# Side-chain recognition at the helical face of a metal-binding protein

The target is a metal-binding protein, or possibly one domain of it. Its site is a largely helical surface, with nonpolar side chains bordered by charged ones.

Target sequence: MHKEELIALHQFMFTIKENLESENPNLSFEHYNSLKINPNQVHKSKMEHKHAIFVLGEEIAEAMKDVEPSASKRIAARMSELARRTEKEIDEMPDEKY

The binder is a 90-residue miniprotein with four helices.

Starting binder sequence: PKKRRKKLKKPIKKLIKNGAVDDFIDYAEEEIDEMAEEDEDDEEIEEDLLLVIVAALGGIFLKSSKSPKVTKKIYKEFEKMFDIIMKSSQ

Folding the sequences together gives this model.
Amino acid sequence: MHKEELIALHQFMFTIKENLESENPNLSFEHYNSLKINPNQVHKSKMEHKHAIFVLGEEIAEAMKDVEPSASKRIAARMSELARRTEKEIDEMPDEKY
Amino acid sequence: PKKRRKKLKKPIKKLIKNGAVDDFIDYAEEEIDEMAEEDEDDEEIEEDLLLVIVAALGGIFLKSSKSPKVTKKIYKEFEKMFDIIMKSSQ
């Protein structure tokens, strides 16, 4: 998947995040926010955007678990696993972290 | 591998065009389970899984949305994202 495609996915999910926060200010996207990344940071690596997408996807799914409990639970589990795998790949890339 | 992304094109287009959210969520759950059985560090499986999941998250949000203005905005953003992905994958 090209970097442009990942940024487009990231932006779509970020828009969802913003609208969820507007409707429920108690929502916390702690893990995603701790990454200090957003879709406008086009200089960030493809792997950083991909990791952020997985982290954000888990937190969005958990925020919507009352809407579709079965689908949201599946999505959160898969995104959590993919985020962990991507973190491993980043750590295993010597001199390529950035 | 790339054949799965083409398979996803039609259901996602139907979701965006017709707003058949419940049908897409059911479809996405089945695809997620199938891809989990195929998950062996294949980058193309990971990319296909990501696409179907992001589309499903969009669908679930649209189901929960109480604002016609927000709903219209999300459909527009959904279509924009999808066009980029299908253009780049050609």
């Amino acid at each position: 998947m090209h970097k442009e495609e990942l940024i487009a996915l990231h932006q779509f999910m970020f828009t969802i995040k913003e609208n969820l926060e507007s409707e429920n200010p108690n929502l916390s996207f702690e893990h995603y926010n701790s990454l200090k990344i957003n879709p406008n940071q086009v200089h960030k690596s493809k792997m950083e955007h991909k990791h952020a997408i997985f982290v954000l996807g888990e937190e969005i799914a958990e925020a919507m678990k009352d809407v579709e409990p079965s689908a949201s639970k599946r999505i959160a589990a898969r995104m959590s696993e993919l985020a962990r795998r991507t973190e491993k790949e980043i750590d295993e890339m010597p001199d390529e972290k950035y | 591998p790339k054949k799965r992304r083409k398979k996803l094109k039609k259901p996602i287009k139907k979701l965006i065009k017709n707003g058949a959210v419940d049908d897409f969520i059911d479809y996405a759950e089945e695809e997620i389970d199938e891809m989990a059985e195929e998950d062996e560090d294949d980058e193309e499986i990971e990319e296909d899984l990501l696409l179907v999941i992001v589309a499903a998250l969009g669908g679930i949000f649209l189901k929960s949305s109480k604002s016609p203005k927000v709903t219209k905005k999300i459909y527009k953003e959904f279509e924009k994202m999808f066009d980029i992905i299908m253009k780049s994958s050609q």

Every structure and binding outcome described here is computed rather than measured. Edits always refer to the binder and are made on the best design so far.

## Ile60Ala and Phe61Leu

There is reason to expect that Ile60Ala with Phe61Leu makes binding much weaker. Both shrink side chains in the binder's third helix. Alanine gives up target Val67 and Glu68, while leucine keeps target Ile16 and Leu20 but loses Asn19 and Met64. Thinner nonpolar packing is a plausible cause, although the shares of the two edits are unknown.

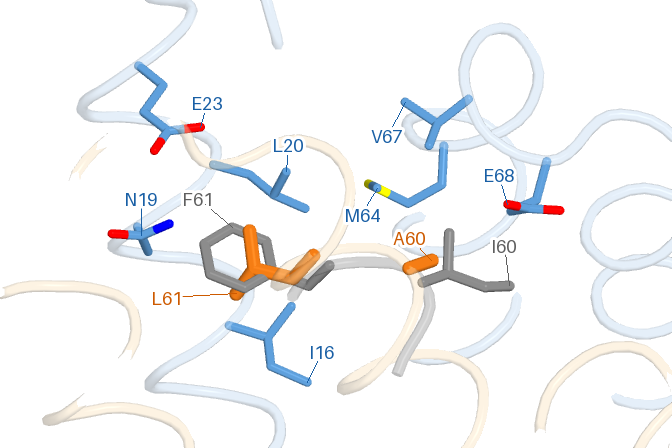
Ile60Ala and Phe61Leu near target Ile16, Leu20, Met64 and Val67, with old side chains gray, new ones orange and target residues blue. Only one of the repeated predictions is pictured each time, with dashes for its possible hydrogen bonds; the description keeps to bonds found in a majority of the models.

## Glu47Arg, Leu49Tyr and Ile84Leu

The binder with Glu47Arg, Leu49Tyr and Ile84Leu is predicted to underperform the best design so far. Arg47 loses a hydrogen bond to the backbone of target Met1 and pairs with target Glu5, whose salt bridge to binder Arg5 disappears. Tyr49 rests against target Arg78, and Leu84 loses target Ala8. The arginine may merely displace an existing charge partner.

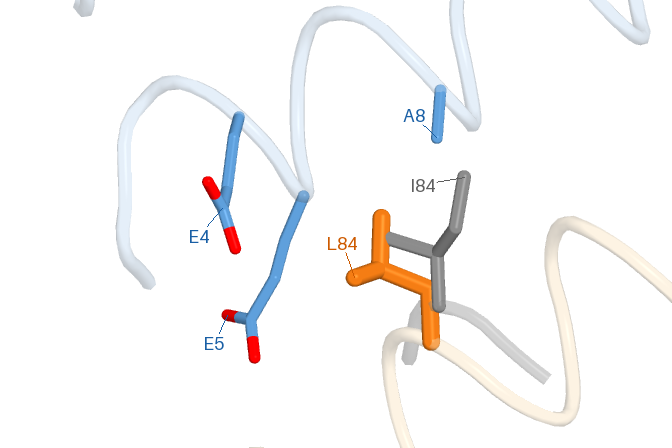
Ile84Leu beside target Glu4, Glu5 and Ala8.

## Glu29Met and Ile85Val

Glu29Met and Ile85Val together give what is likely a better binder, and both are kept. In the second helix, Glu29 hydrogen-bonds to target Ser70 and Ala71 and pairs with Arg74. Methionine gives up these bonds but stays against Ala71 and Arg74 and reaches Ile75. Val85 draws back from target Glu5 and Leu9. Nonpolar contact may be worth more here than polar bonds, which must compete with water.

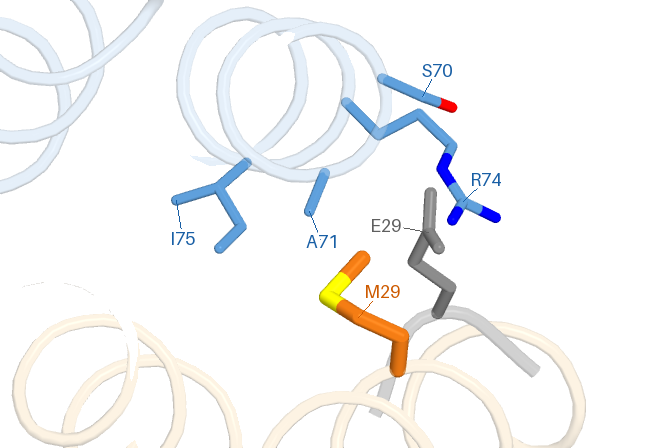
Glu29Met beside target Ser70, Ala71, Arg74 and Ile75.

## Glu47Asp and Leu57Val

Glu47Asp with Leu57Val is expected to make binding neither stronger nor weaker, and the pair is set aside. Asp47 retains the bond to target Met1 and adds a salt bridge to Lys50. Val57 keeps target Ile75 and gains Met13, but leaves Gly57, Ile60, Ala61 and Met64. A smaller nonpolar residue seems tolerable, unless the new bridge masks a cost.

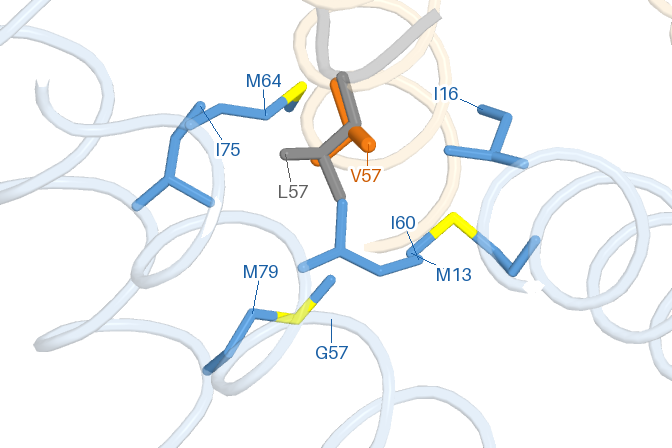
Leu57Val among target Met13, Gly57, Ile60, Met64 and Ile75.

## Lys73Glu and Ile84Thr

The binder with Lys73Glu and Ile84Thr matches the best design so far in the prediction, so neither edit stays. In the fourth helix, Glu73 hydrogen-bonds to target Asn19, which lysine only grazes. Thr84, branched like isoleucine, preserves contact with target Glu4 and Ala8. An added hydrogen bond evidently does not guarantee a gain.

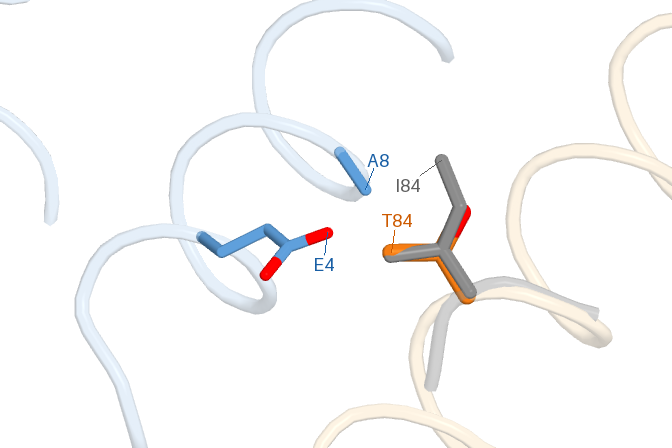
Ile84Thr beside target Glu4 and Ala8.

## Glu77Gln and Met81Gln

Glu77Gln and Met81Gln yield a binder likely on par with the best design so far, and are not retained. Both glutamines still lie against target Phe12. Gln77 adds target Thr15, and Gln81 exchanges Leu9 for Gln11. Binder Val85 now settles against target Leu9, perhaps compensating.

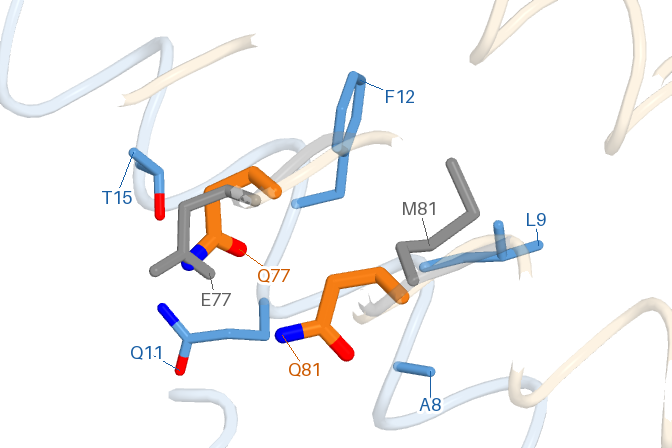
Glu77Gln and Met81Gln near target Ala8, Leu9, Gln11, Phe12 and Thr15.

## Ala36Glu and Glu47Asp

Ala36Glu with Glu47Asp should leave predicted binding about the same, and both are dropped. Glu36 forms a salt bridge to target Arg74 where alanine has no steady partner, and Asp47 again pairs with target Lys50. Such bridges may barely repay the cost of stripping water from their charges.

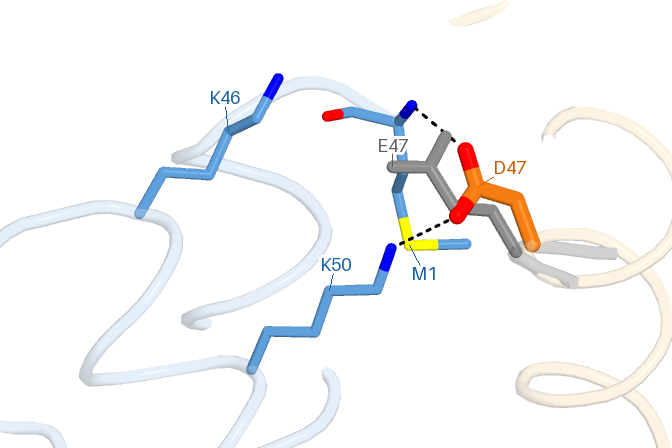
Glu47Asp near target Met1, Lys46 and Lys50.

## Glu77Asp and Phe78Trp

The binder with Glu77Asp and Phe78Trp is predicted to fall short of the best design so far. Both positions still touch target Phe12, while binder Val70 loses target Asn19. The contacts explain little. Tryptophan's bulk or aspartate's poor helix-forming tendency could unsettle the fourth helix.

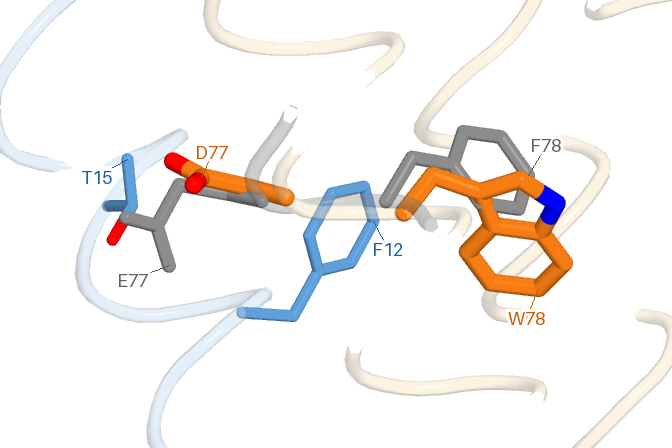
Glu77Asp and Phe78Trp beside target Phe12 and Thr15.

## Ile53Leu and Ile60Leu

With Ile53Leu and Ile60Leu, the binder is likely level with the best design so far, which stands. Leu53 keeps target Ile75, Arg78 and Met79. Leu60 loses target Val67 but holds Met64 and Glu68. These swaps preserve size and nonpolar character, which may matter more than branching.

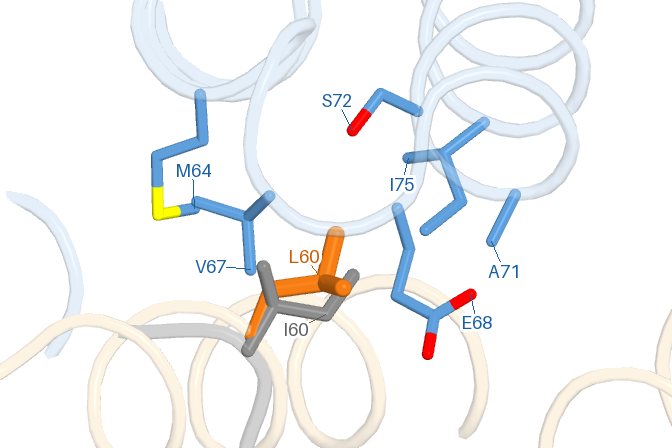
Ile60Leu near target Met64, Val67 and Glu68.

## Glu46Leu, Ile53Leu and Ser88Gly

There is reason to expect stronger binding from Glu46Leu, Ile53Leu and Ser88Gly, and all three carry forward. Leu46 abandons a salt bridge to target Lys50 and only brushes Leu82. Leu53 keeps isoleucine's partners. Gly88 largely withdraws from target Glu5, while binder Val85 closes on target Leu9. The contacts offer no clear explanation, and no single edit can be credited.

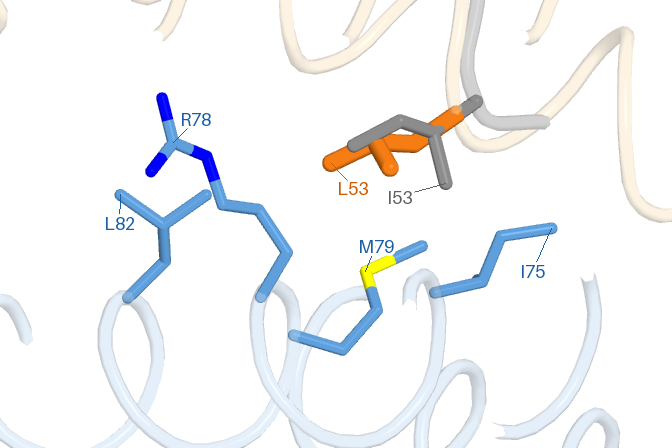
Ile53Leu beside target Ile75, Arg78, Met79 and Leu82.

## Met29Leu and Leu57Phe

The binder with Met29Leu and Leu57Phe is predicted to underperform the best design so far by a wide margin. Leu29 retains methionine's partners. Phe57 keeps leucine's and adds target Met13 and Met79. More contact need not mean a better fit: the rigid ring may crowd the space beside target Gly57 and Ala61, though the edit at position 29 could contribute.

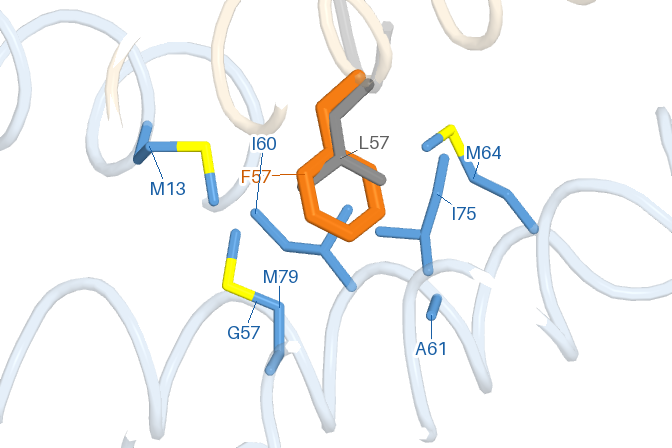
Leu57Phe among target Met13, Gly57, Ala61, Met64 and Met79.

## Ala36Tyr, Leu57Met and Phe61Asn

Ala36Tyr, Leu57Met and Phe61Asn make what is likely a far poorer binder. Tyr36 leans on target Arg78. Met57, like phenylalanine, extends to target Met13 and Met79, but it loses Ala61. Asn61 hydrogen-bonds to target Asn19 and leaves Leu20. Placing an amide against nonpolar target Ile16 and Met64 is probably costly, and the longer side chain at 57 may also fit badly.

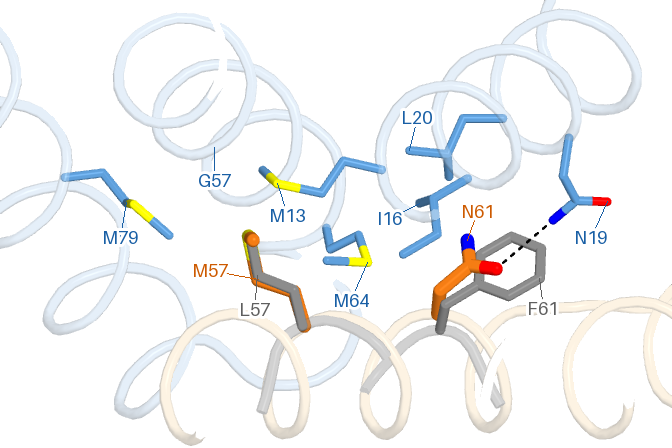
Leu57Met and Phe61Asn near target Met13, Ile16, Asn19, Leu20 and Met64.

## Pro1Ser and Leu50Met

Pro1Ser with Leu50Met is expected to strengthen binding, and both are adopted. Leu50, in the third helix, touches target Leu9 and Phe54. The longer, flexible methionine keeps these and reaches target Met1, Leu6 and Ile53. Binder position 1 has no steady target contact before or after, so better filling of this nonpolar patch is the likelier explanation.

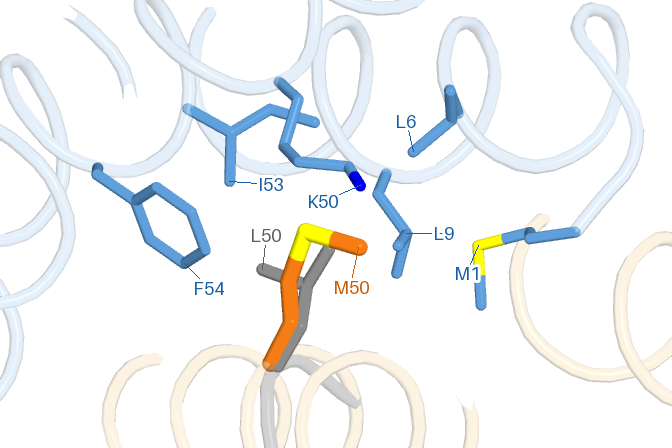
Leu50Met among target Met1, Leu6, Leu9, Ile53 and Phe54.

## Glu40Gln, Leu53Tyr and Phe61Met

The binder with Glu40Gln, Leu53Tyr and Phe61Met is predicted to match the best design so far and is not taken further. In a binder loop, Gln40 replaces a salt bridge to target Arg78 with a hydrogen bond. Tyr53 keeps leucine's partners. Met61 preserves contact with target Ile16, Asn19, Leu20 and Met64, suggesting that this position needs nonpolar reach more than an aromatic ring.

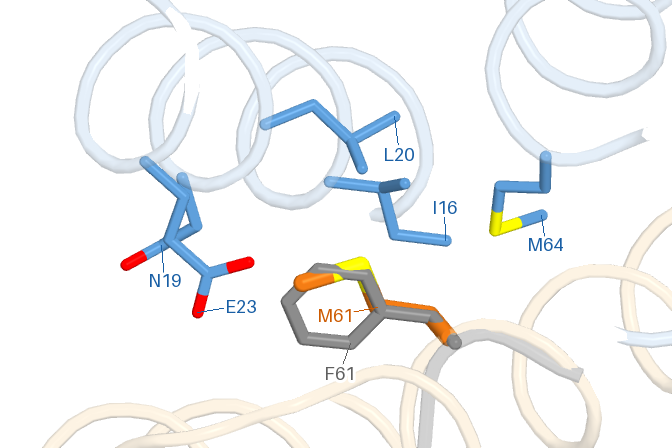
Phe61Met beside target Ile16, Asn19, Leu20 and Met64.

## Asp41Asn, Ile60Glu and Val85Glu

Asp41Asn, Ile60Glu and Val85Glu likely give a much poorer binder than the best design so far. Asn41 loses a salt bridge to target Arg85, and Glu85 finds no steady partner. Glu60 hydrogen-bonds to target Ser72 and the Glu68 backbone, but brings charge against nonpolar Met64 and Val67 and acidic Glu68, a probable penalty. Binder Met29 also slips off target Ala71 and Arg74.

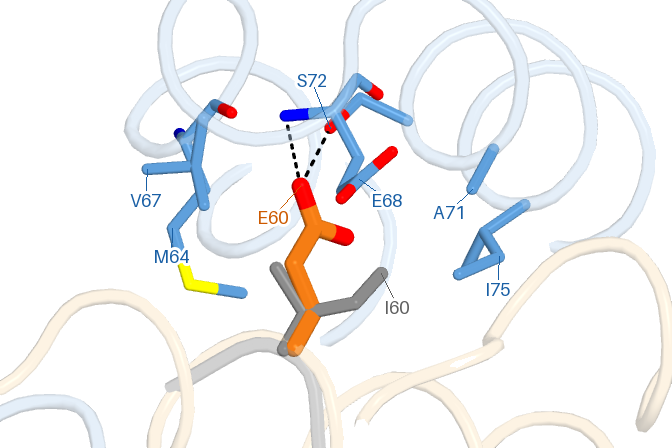
Ile60Glu near target Met64, Val67, Glu68 and Ser72.

## Glu47Asp and Ile84Leu

Glu47Asp with Ile84Leu is expected to leave binding about unchanged, and neither is kept. Asp47 once more bridges to target Lys50, while Leu84 keeps target Glu4 and Ala8 but loses Glu5. This hints that the earlier setback involving Ile84Leu owes more to Glu47Arg or Leu49Tyr.

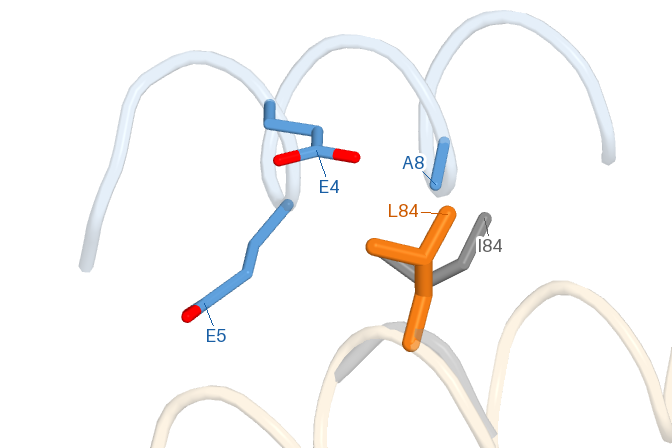
Ile84Leu next to target Glu4, Glu5 and Ala8.

## What the target asks of a binder

The best design overall carries Pro1Ser, Glu29Met, Glu46Leu, Leu50Met, Ile53Leu, Ile85Val and Ser88Gly. It is predicted to bind far better than the starting design, with a confidently modelled interface.

Final binder sequence: SKKRRKKLKKPIKKLIKNGAVDDFIDYAMEEIDEMAEEDEDDEEILEDLMLVLVAALGGIFLKSSKSPKVTKKIYKEFEKMFDIVMKGSQ

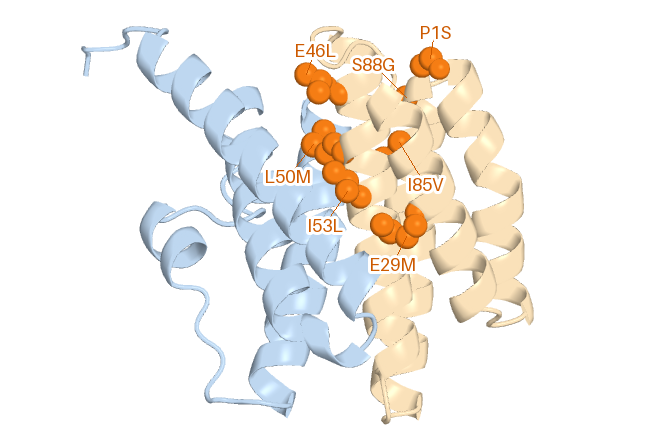
The final complex, with the target pale blue, the binder pale orange and side chains that differ from the start as orange spheres.

The predictions favor a nonpolar third helix in the binder, with Met50 reaching toward target Leu6 and Phe54, Leu53 against Ile75 and Met79, and Val54 against Leu9, Phe12 and Met13. Binder position 57 suits leucine or valine, 60 isoleucine or leucine, and 61 phenylalanine or methionine. On the flanks, binder Met29 covers target Ala71 and Ile75, while binder Ile74, Phe78 and Met81 gather around target Phe12.

Acidic binder residues at 33, 40, 41 and 43 complement the target's basic rim, but extra salt bridges bring no evident predicted gain. The predictions argue against enlarging position 57, putting alanine or a charge at 60, or using a shorter or polar residue at 61, and more mildly against arginine at 47 or tryptophan at 78. Because every edit comes with companions, each preference remains an inference.